# Shaping an antibody interface against the NCK2 SH2 domain

The target is the SH2 domain of human NCK2, a cytoplasmic signalling adaptor. The site runs across several strands and their neighbouring loops and helices, mixing basic side chains with polar and hydrophobic patches.

Target sequence: WYYGNVTRHQAECALNERGVEGDFLIRDSESSPSDFSVSLKASGKNKHFKVQLVDNVYCIGQRRFHTMDELVEHYKKAPIFTSEHGEKLYLVRALQ

Starting antibody Fv: VH: QVQLVQSGAEVKKPGASVKVSCKASGYTDTKYTTEWVRQAPRQGLEWMGEILVSTGNIRLNQKFKDRVTMTRDTSTSTVYMELSSLRSEDTAVYYCARISPKTDEEYWGQGTLVTVSS VL: DIVMTQTPLSLSVTPGQPASISCRSSQSKSDFDAHFNGYWYLHKPGQPPQLLIYELSNRASGVPDRFSGSGSGTDFTLKISRVEAEDVGVYYCMQFFFISKTFGGGTKVEIK

Computed backbone of the complex, before any changes:
Amino acid sequence: WYYGNVTRHQAECALNERGVEGDFLIRDSESSPSDFSVSLKASGKNKHFKVQLVDNVYCIGQRRFHTMDELVEHYKKAPIFTSEHGEKLYLVRALQ
Amino acid sequence: QVQLVQSGAEVKKPGASVKVSCKASGYTDTKYTTEWVRQAPRQGLEWMGEILVSTGNIRLNQKFKDRVTMTRDTSTSTVYMELSSLRSEDTAVYYCARISPKTDEEYWGQGTLVTVSS
Amino acid sequence: DIVMTQTPLSLSVTPGQPASISCRSSQSKSDFDAHFNGYWYLHKPGQPPQLLIYELSNRASGVPDRFSGSGSGTDFTLKISRVEAEDVGVYYCMQFFFISKTFGGGTKVEIK
Repeated sequence: WYYGNVTRHQAECALNERGVEGDFLIRDSESSPSDFSVSLKASGKNKHFKVQLVDNVYCIGQRRFHTMDELVEHYKKAPIFTSEHGEKLYLVRALQ
Repeated sequence: QVQLVQSGAEVKKPGASVKVSCKASGYTDTKYTTEWVRQAPRQGLEWMGEILVSTGNIRLNQKFKDRVTMTRDTSTSTVYMELSSLRSEDTAVYYCARISPKTDEEYWGQGTLVTVSS
Repeated sequence: DIVMTQTPLSLSVTPGQPASISCRSSQSKSDFDAHFNGYWYLHKPGQPPQLLIYELSNRASGVPDRFSGSGSGTDFTLKISRVEAEDVGVYYCMQFFFISKTFGGGTKVEIK
């Protein structure tokens, strides 16, 4: 799932070309070189979530993970996004 | 079962410092954060900051950055929050909380009343 | 600075009747997808705060299903379908940006 230094635009193109809802990728943050972004294919607008890496701890919202794999496995089981209409999105599958 | 026990109530004069302890029991992993939240009389909750116990790294509400320090002693599973240059408006109940890294579980200490009076 | 505005400030409810508490954030959506970012706490007298709802709509462990959360990152709501005597206390919304957390001003819920 790690796509390295691909940009937000490149991630959008890849998700729109090859992805279905729930497909995701992890990329380096453009604005904060040591941080990451989770890019998620959605039926409407794709979603992007910032992950801060602080002293080898991955921080997303209130959650703290010791590896990115733990973060991904958590959001396969818990929604990473809930719309104002109650739609829930999960990290289903790494973009192929 | 995780339990957080805080140090007892304190009375301080303006300009002094206070150091509140928060001891965790029933827990074997140091890879968690301890959060600090206070509530002044007839006021709402106010987040003060956090410490990542494994590294000692802290992140503070900017309101407190010049007056708050947080430290830990991993050998006793204890976190400390120290607030300096106390003012009367610092009179509050101070809570520690531990956020589970895996679940929605949060564990809270019983609270520590700090009274700042002349 | 983020300002979290809760409405109403207080609520007096007949047992068994519904209650609804709203939270509005001054935070802009433009920097991040904040839609998974909304929390509700209940603070009862003599007890520490208790997490009720995390990430807009997920109930914390042990929280009764009469509590539900909905909305968006800037406007989100806690609903109690049937208020019980044990639900008395002050309800706080909370939101974060990156690591920093801000609580709302609180909504006091009482039984009428």

All structures and binding outcomes here are computational predictions, and none comes from an experiment. Antibody residues are labelled heavy or light, and unlabelled residues belong to the target. Numbering runs sequentially along each chain. Each candidate is compared with the parent sequence, the best design up to that point.

## The light-chain loops and heavy CDR-H2

The first candidate carries light H35→N/N37→Y, and the predicted effect is positive. Light H35 rests against F81, whereas the smaller asparagine lies against F49 and hydrogen-bonds to the K50 backbone. Light Y37 reaches the I80 backbone from a position that had no stable contact. Both new side chains suit exposed backbone groups, so either may be responsible, and both are kept.

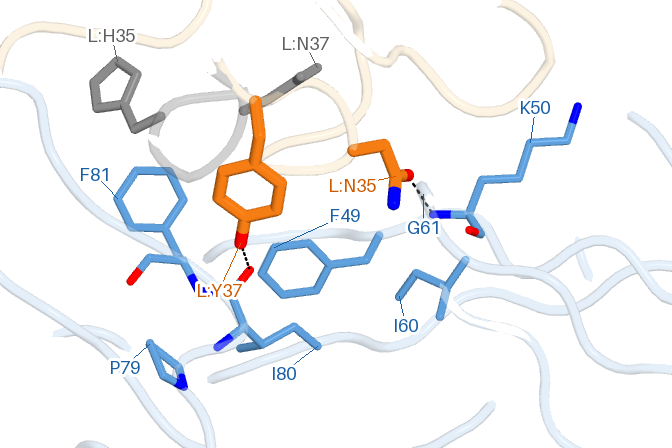
Light H35→N/N37→Y near F49, K50, I80 and F81, with the old binder laid onto the new pose, old side chains gray, new ones orange and target residues blue. The close-ups each come from a single predicted structure, whose polar contacts are dashed; the text goes by what most predictions agree on, which may be fewer bonds.

Heavy N57→S with light I99→L has a positive predicted effect, and the pair joins the parent sequence. The serine stays against D55 and adds a hydrogen bond to it. Light I99 only grazes Q52, but leucine, branching farther from the backbone, settles against Q52 and C59. These gains plausibly outweigh the loss of the bond from light Y37 to I80.

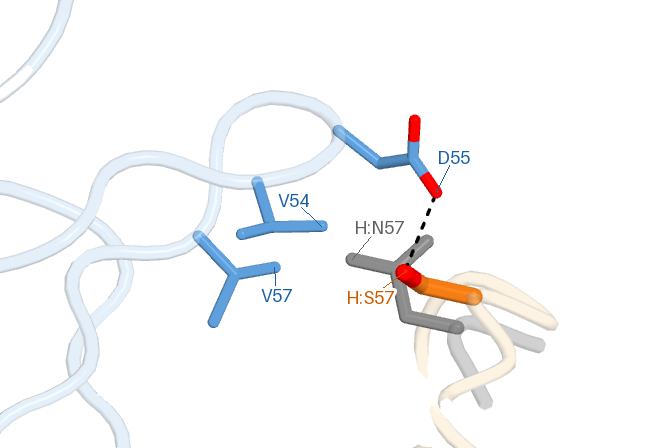
Heavy N57→S beside V54, D55 and V57.

## Around Q62, R63 and R64

For heavy T33→D/E50→W with light D33→W, the predicted effect is neutral, so the parent sequence stands. Heavy W50 gives up a salt bridge to R64 while heavy D33 forms one, which suggests that the compensating charge has simply moved. Light W33 covers K47, F49 and F81 as the aspartate did, but lacks its hydrogen bonds to the H48 backbone.

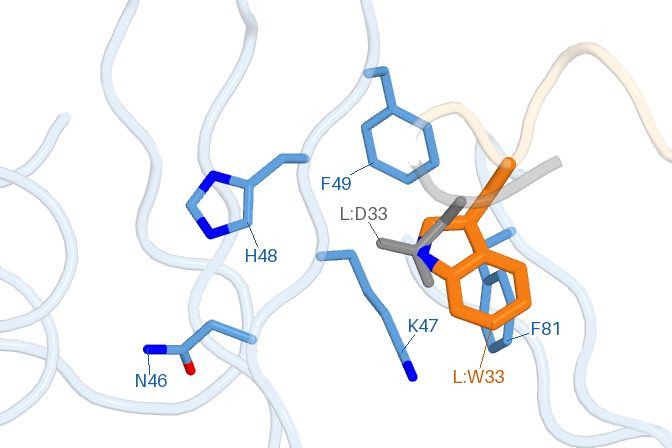
Light D33→W beside K47, H48, F49 and F81.

Heavy I99→L/D104→W gives a negative predicted effect and is discarded. Leucine meets Q62 much as isoleucine did, and the tryptophan lies against Q62 and R63, where aspartate made only slight contact with R63. However, heavy P101 loses its backbone bond with R64, and heavy K102 loses both its F65 contact and its E70 salt bridge. The large ring may displace the rest of CDR-H3.

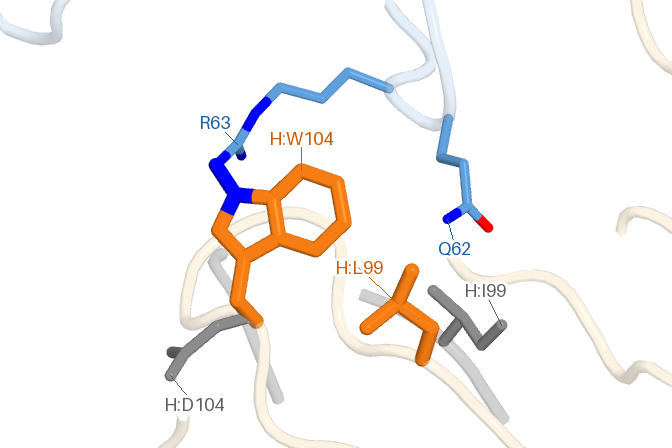
Heavy I99→L/D104→W next to Q62 and R63.

Next comes heavy T33→Y/S54→D, whose predicted effect is slightly positive. The old residues only brush R64 and H66, respectively. Tyrosine is long enough to lie along R64 and hydrogen-bond to the Q62 backbone, while aspartate bonds to H66. Light N35 loses its contacts with F81 and T82, which may limit the gain. Both swaps are carried forward.

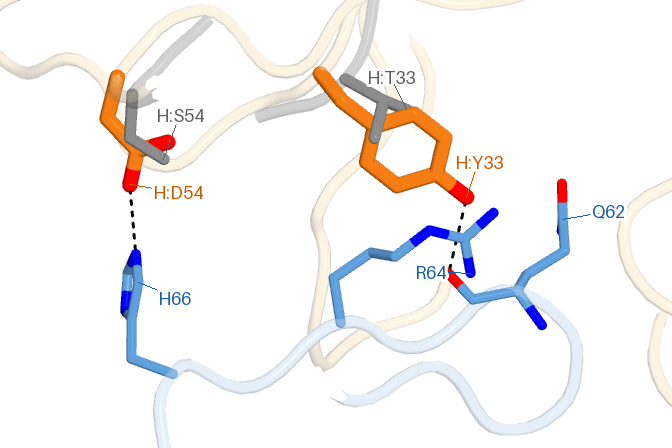
Heavy T33→Y/S54→D with Q62, R64 and H66.

## The strands facing the light chain

Pairing heavy I99→V with light N35→G produces a strongly negative predicted effect, and neither is kept. Heavy position 99 remains marginal to Q62, but glycine has no side chain to replace the asparagine's contact with K50. The pose shifts, breaking the bonds from heavy Y33 to the Q62 backbone and from heavy D54 to H66. A more flexible CDR-L1 is one possible cause.

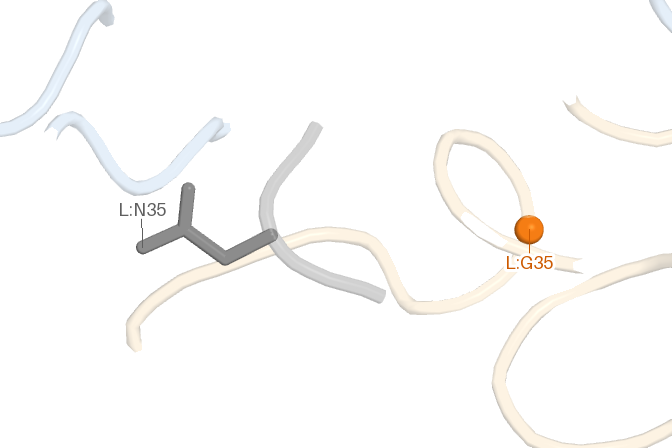
Light N35→G, with the old binder laid onto the new pose.

The predicted effect of light N58→H/L99→H is strongly negative, leaving the parent sequence unchanged. Light position 58 loses its faint contacts with T82 and K88. Light H99 keeps Q52 but exchanges C59 for V54, and a polar ring may fit this patch less well than leucine. The pose moves here too, and heavy L52 parts from V57.

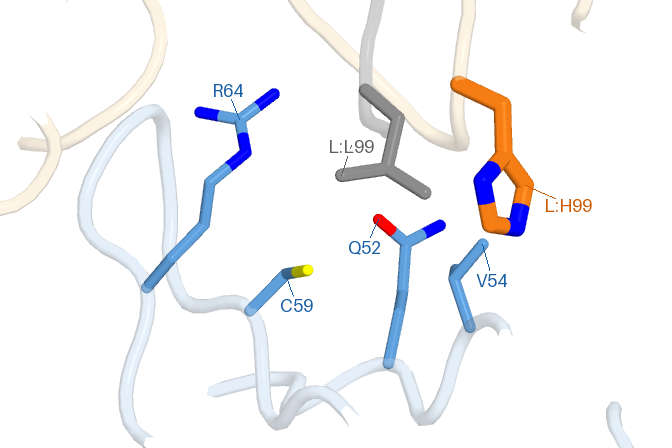
Light L99→H among Q52, V54, C59 and R64.

Heavy E106→Q with light A34→D/S57→P has a positive predicted effect, and all three are retained. Where alanine touched only F49, light D34 also meets K47 and hydrogen-bonds to the H48 backbone through both its main chain and side chain. An acid plausibly suits this basic neighbourhood, where light D33 now pairs with R8. Light P57 sits more firmly against T82 than serine did, while heavy position 106 still only skims Q62.

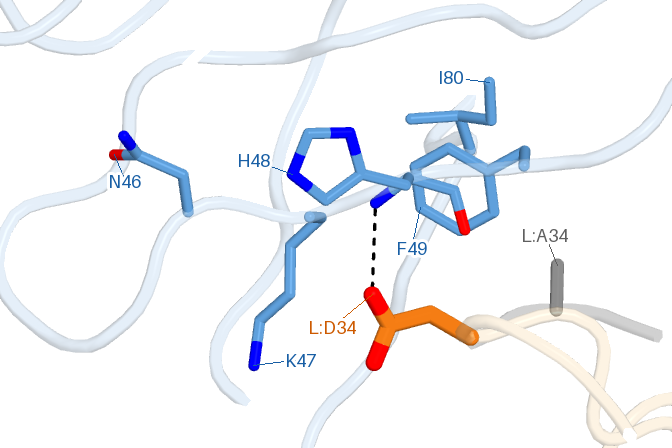
Light A34→D beside K47, H48 and F49.

## The G61–Q62 turn and the neighbouring helix

With light Y37→T/Y54→T, the predicted effect is negative, so both tyrosines stay. Light Y37 lies against G61, which the short threonine apparently cannot reach. Light position 54, in the framework, makes only glancing contact before and after. The salt bridge from light D33 to R8 also disappears, suggesting a wider rearrangement of CDR-L1.

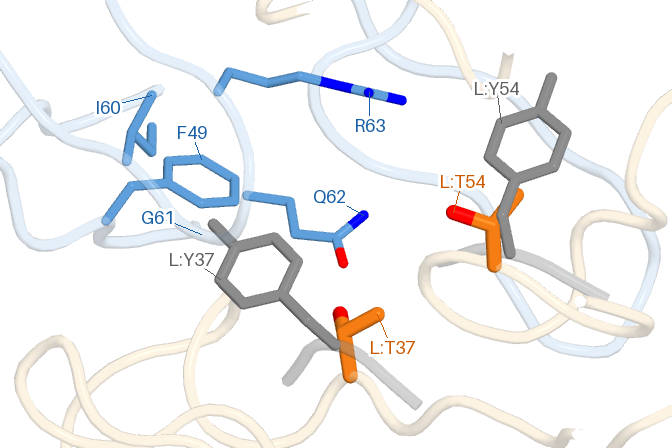
Light Y37→T/Y54→T near G61, Q62 and R63.

The candidate bearing heavy T34→M/D104→L and light F96→V shows a negative predicted effect and is dropped. Heavy position 34 has no lasting target contact in either form. Heavy L104 gains contact with Q62 and R63, as tryptophan did, and light V96 still meets G61 and Q62. These local contacts do not explain the decline, although heavy L52 loses V57 and R64, and heavy Y33 loses its bond to the Q62 backbone.

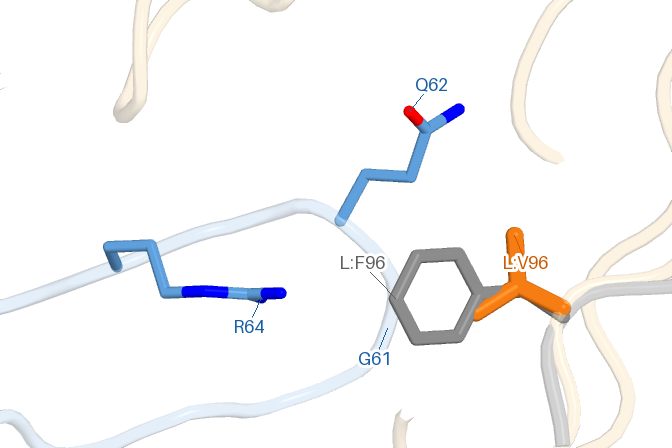
Light F96→V facing G61, Q62 and R64.

Heavy P101→T/K102→Y/D104→P is neutral in predicted effect and is not adopted. Threonine replaces proline's main-chain bond to R64 with other hydrogen bonds to R63 and R64. Tyrosine preserves the lysine's contacts with F65 and H74 but forfeits the E70 salt bridge, so gains and losses may cancel. Heavy P104 stays peripheral to R63, suggesting that an acid is not essential there.

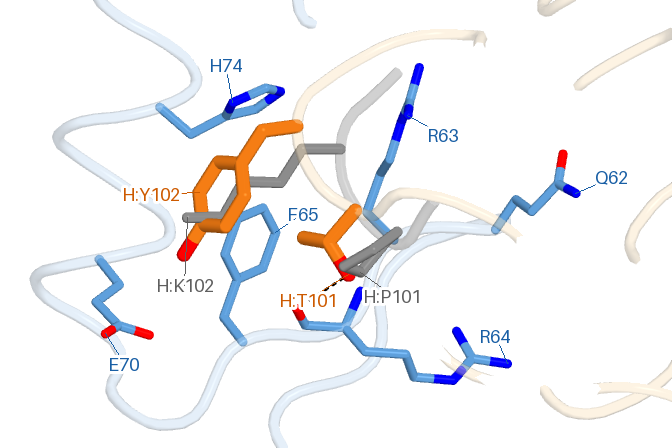
Heavy P101→T/K102→Y near R63, R64, F65, E70 and H74.

## The flanks of the site and its centre

Combining heavy S100→D with light S30→D/F32→D gives a positive predicted effect and a new parent sequence. Neither light residue had a stable contact before. Now light D30 forms a salt bridge with K50, and light D32 hydrogen-bonds to S31. Heavy D100 loses the serine's faint contacts with Q62 and R63. Charge complementarity along CDR-L1 is a likely explanation, though no swap is tested alone.

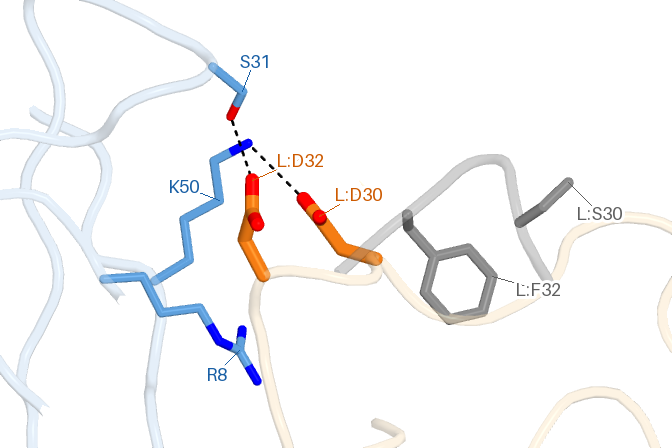
Light S30→D/F32→D near R8, S31 and K50, with the old binder laid onto the new pose.

For heavy T103→E with light N58→L/F96→T, the predicted effect is strongly negative, and the swaps are set aside. Leucine touches T82 but cannot reproduce the asparagine's hydrogen bond. Threonine scarcely reaches G61 and Q62, which the phenyl ring covered, and heavy position 103 remains at the edge of R63. Light D30 and D32 also lose their bonds to K50 and S31, so several losses may add up.

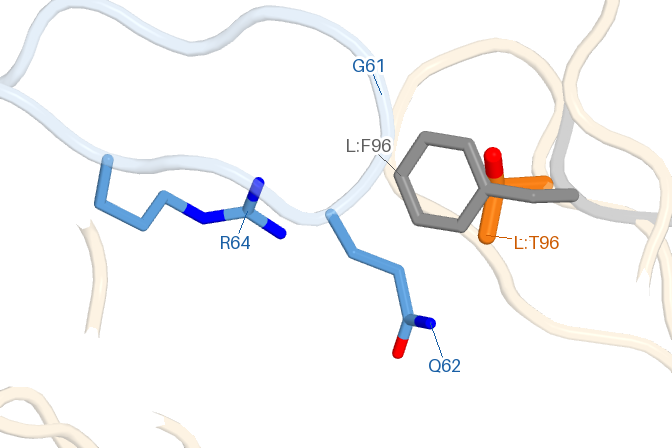
Light F96→T beside G61, Q62 and R64.

Heavy T55→I with light D31→P yields a positive predicted effect, and both enter the parent sequence. Isoleucine brushes D55 and V57 in addition to H66, while proline grazes R8 just as aspartate did. Such small contact changes do not account for the result. Proline might steady CDR-L1, but that is conjecture.

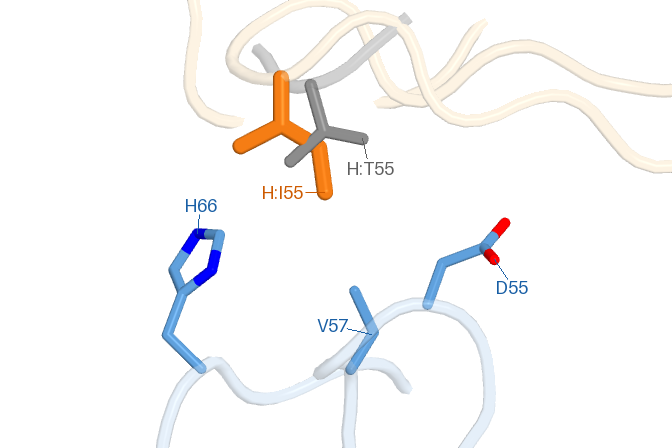
Heavy T55→I near D55, V57 and H66.

Light D32→S/F98→L has a strongly negative predicted effect and is rejected. Serine rests against R8 in place of the aspartate's hydrogen bond to S31, while leucine meets Q52 more closely than phenylalanine did. Elsewhere, heavy Y33 loses a hydrogen bond to Q62 and heavy P101 loses its backbone bond with R64. The added packing seems a poor exchange for these polar links.

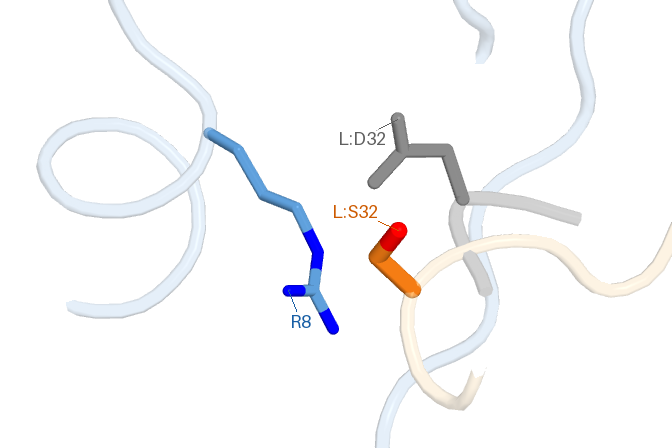
Light D32→S next to R8.

## The interface as a whole

The best design is the parent sequence that results from heavy T55→I and light D31→P, and its predicted binding is far better than that of the starting Fv. It carries heavy T33→Y/S54→D/T55→I/N57→S/S100→D/E106→Q and light S30→D/D31→P/F32→D/A34→D/H35→N/N37→Y/S57→P/I99→L.

Final sequence: VH: QVQLVQSGAEVKKPGASVKVSCKASGYTDTKYYTEWVRQAPRQGLEWMGEILVDIGSIRLNQKFKDRVTMTRDTSTSTVYMELSSLRSEDTAVYYCARIDPKTDEQYWGQGTLVTVSS VL: DIVMTQTPLSLSVTPGQPASISCRSSQSKDPDDDNFYGYWYLHKPGQPPQLLIYELPNRASGVPDRFSGSGSGTDFTLKISRVEAEDVGVYYCMQFFFLSKTFGGGTKVEIK

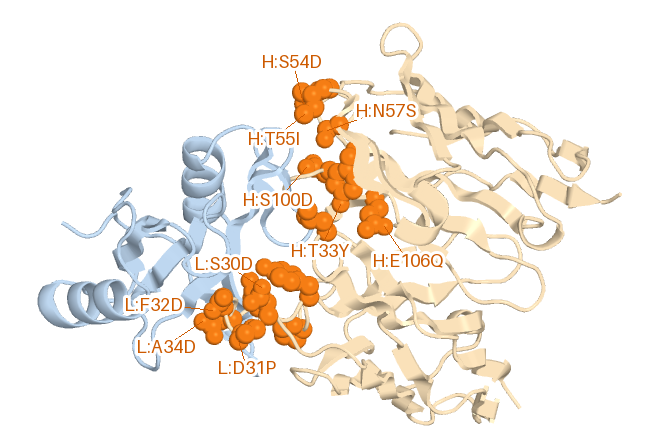
The final complex, with the target pale blue, the binder pale orange and side chains that differ from the start as orange spheres.

Along K47–K50 and at S31, the predictions favor an acidic, hydrogen-bonding CDR-L1, with aspartates at light 30, 32 and 34 and asparagine at light 35. Around G61 and Q62 they favor aromatic rings: light Y37, Y39 and F96, together with heavy Y33. Leucines at light 99 and heavy 52 cover the patch formed by V54, V57 and C59.

Charged and polar partners complete the modelled interface. Heavy E50 pairs with R64, light E55 and heavy D104 with R63, and heavy K102 with E70, although the neutral candidates suggest that the heavy-chain pairs can be traded for other contacts. Short hydrogen-bonding side chains suit the rim: heavy D54 at H66, heavy S57 at D55, and light N58 at T82 and K88.

The predictions disfavor bulky hydrophobic residues at heavy 104, glycine at light 35, histidine at light 99, small side chains at light 37 or 96, and replacement of light D32 or N58. Each of these warnings comes from swaps made in combination, so the share belonging to any one position remains an inference.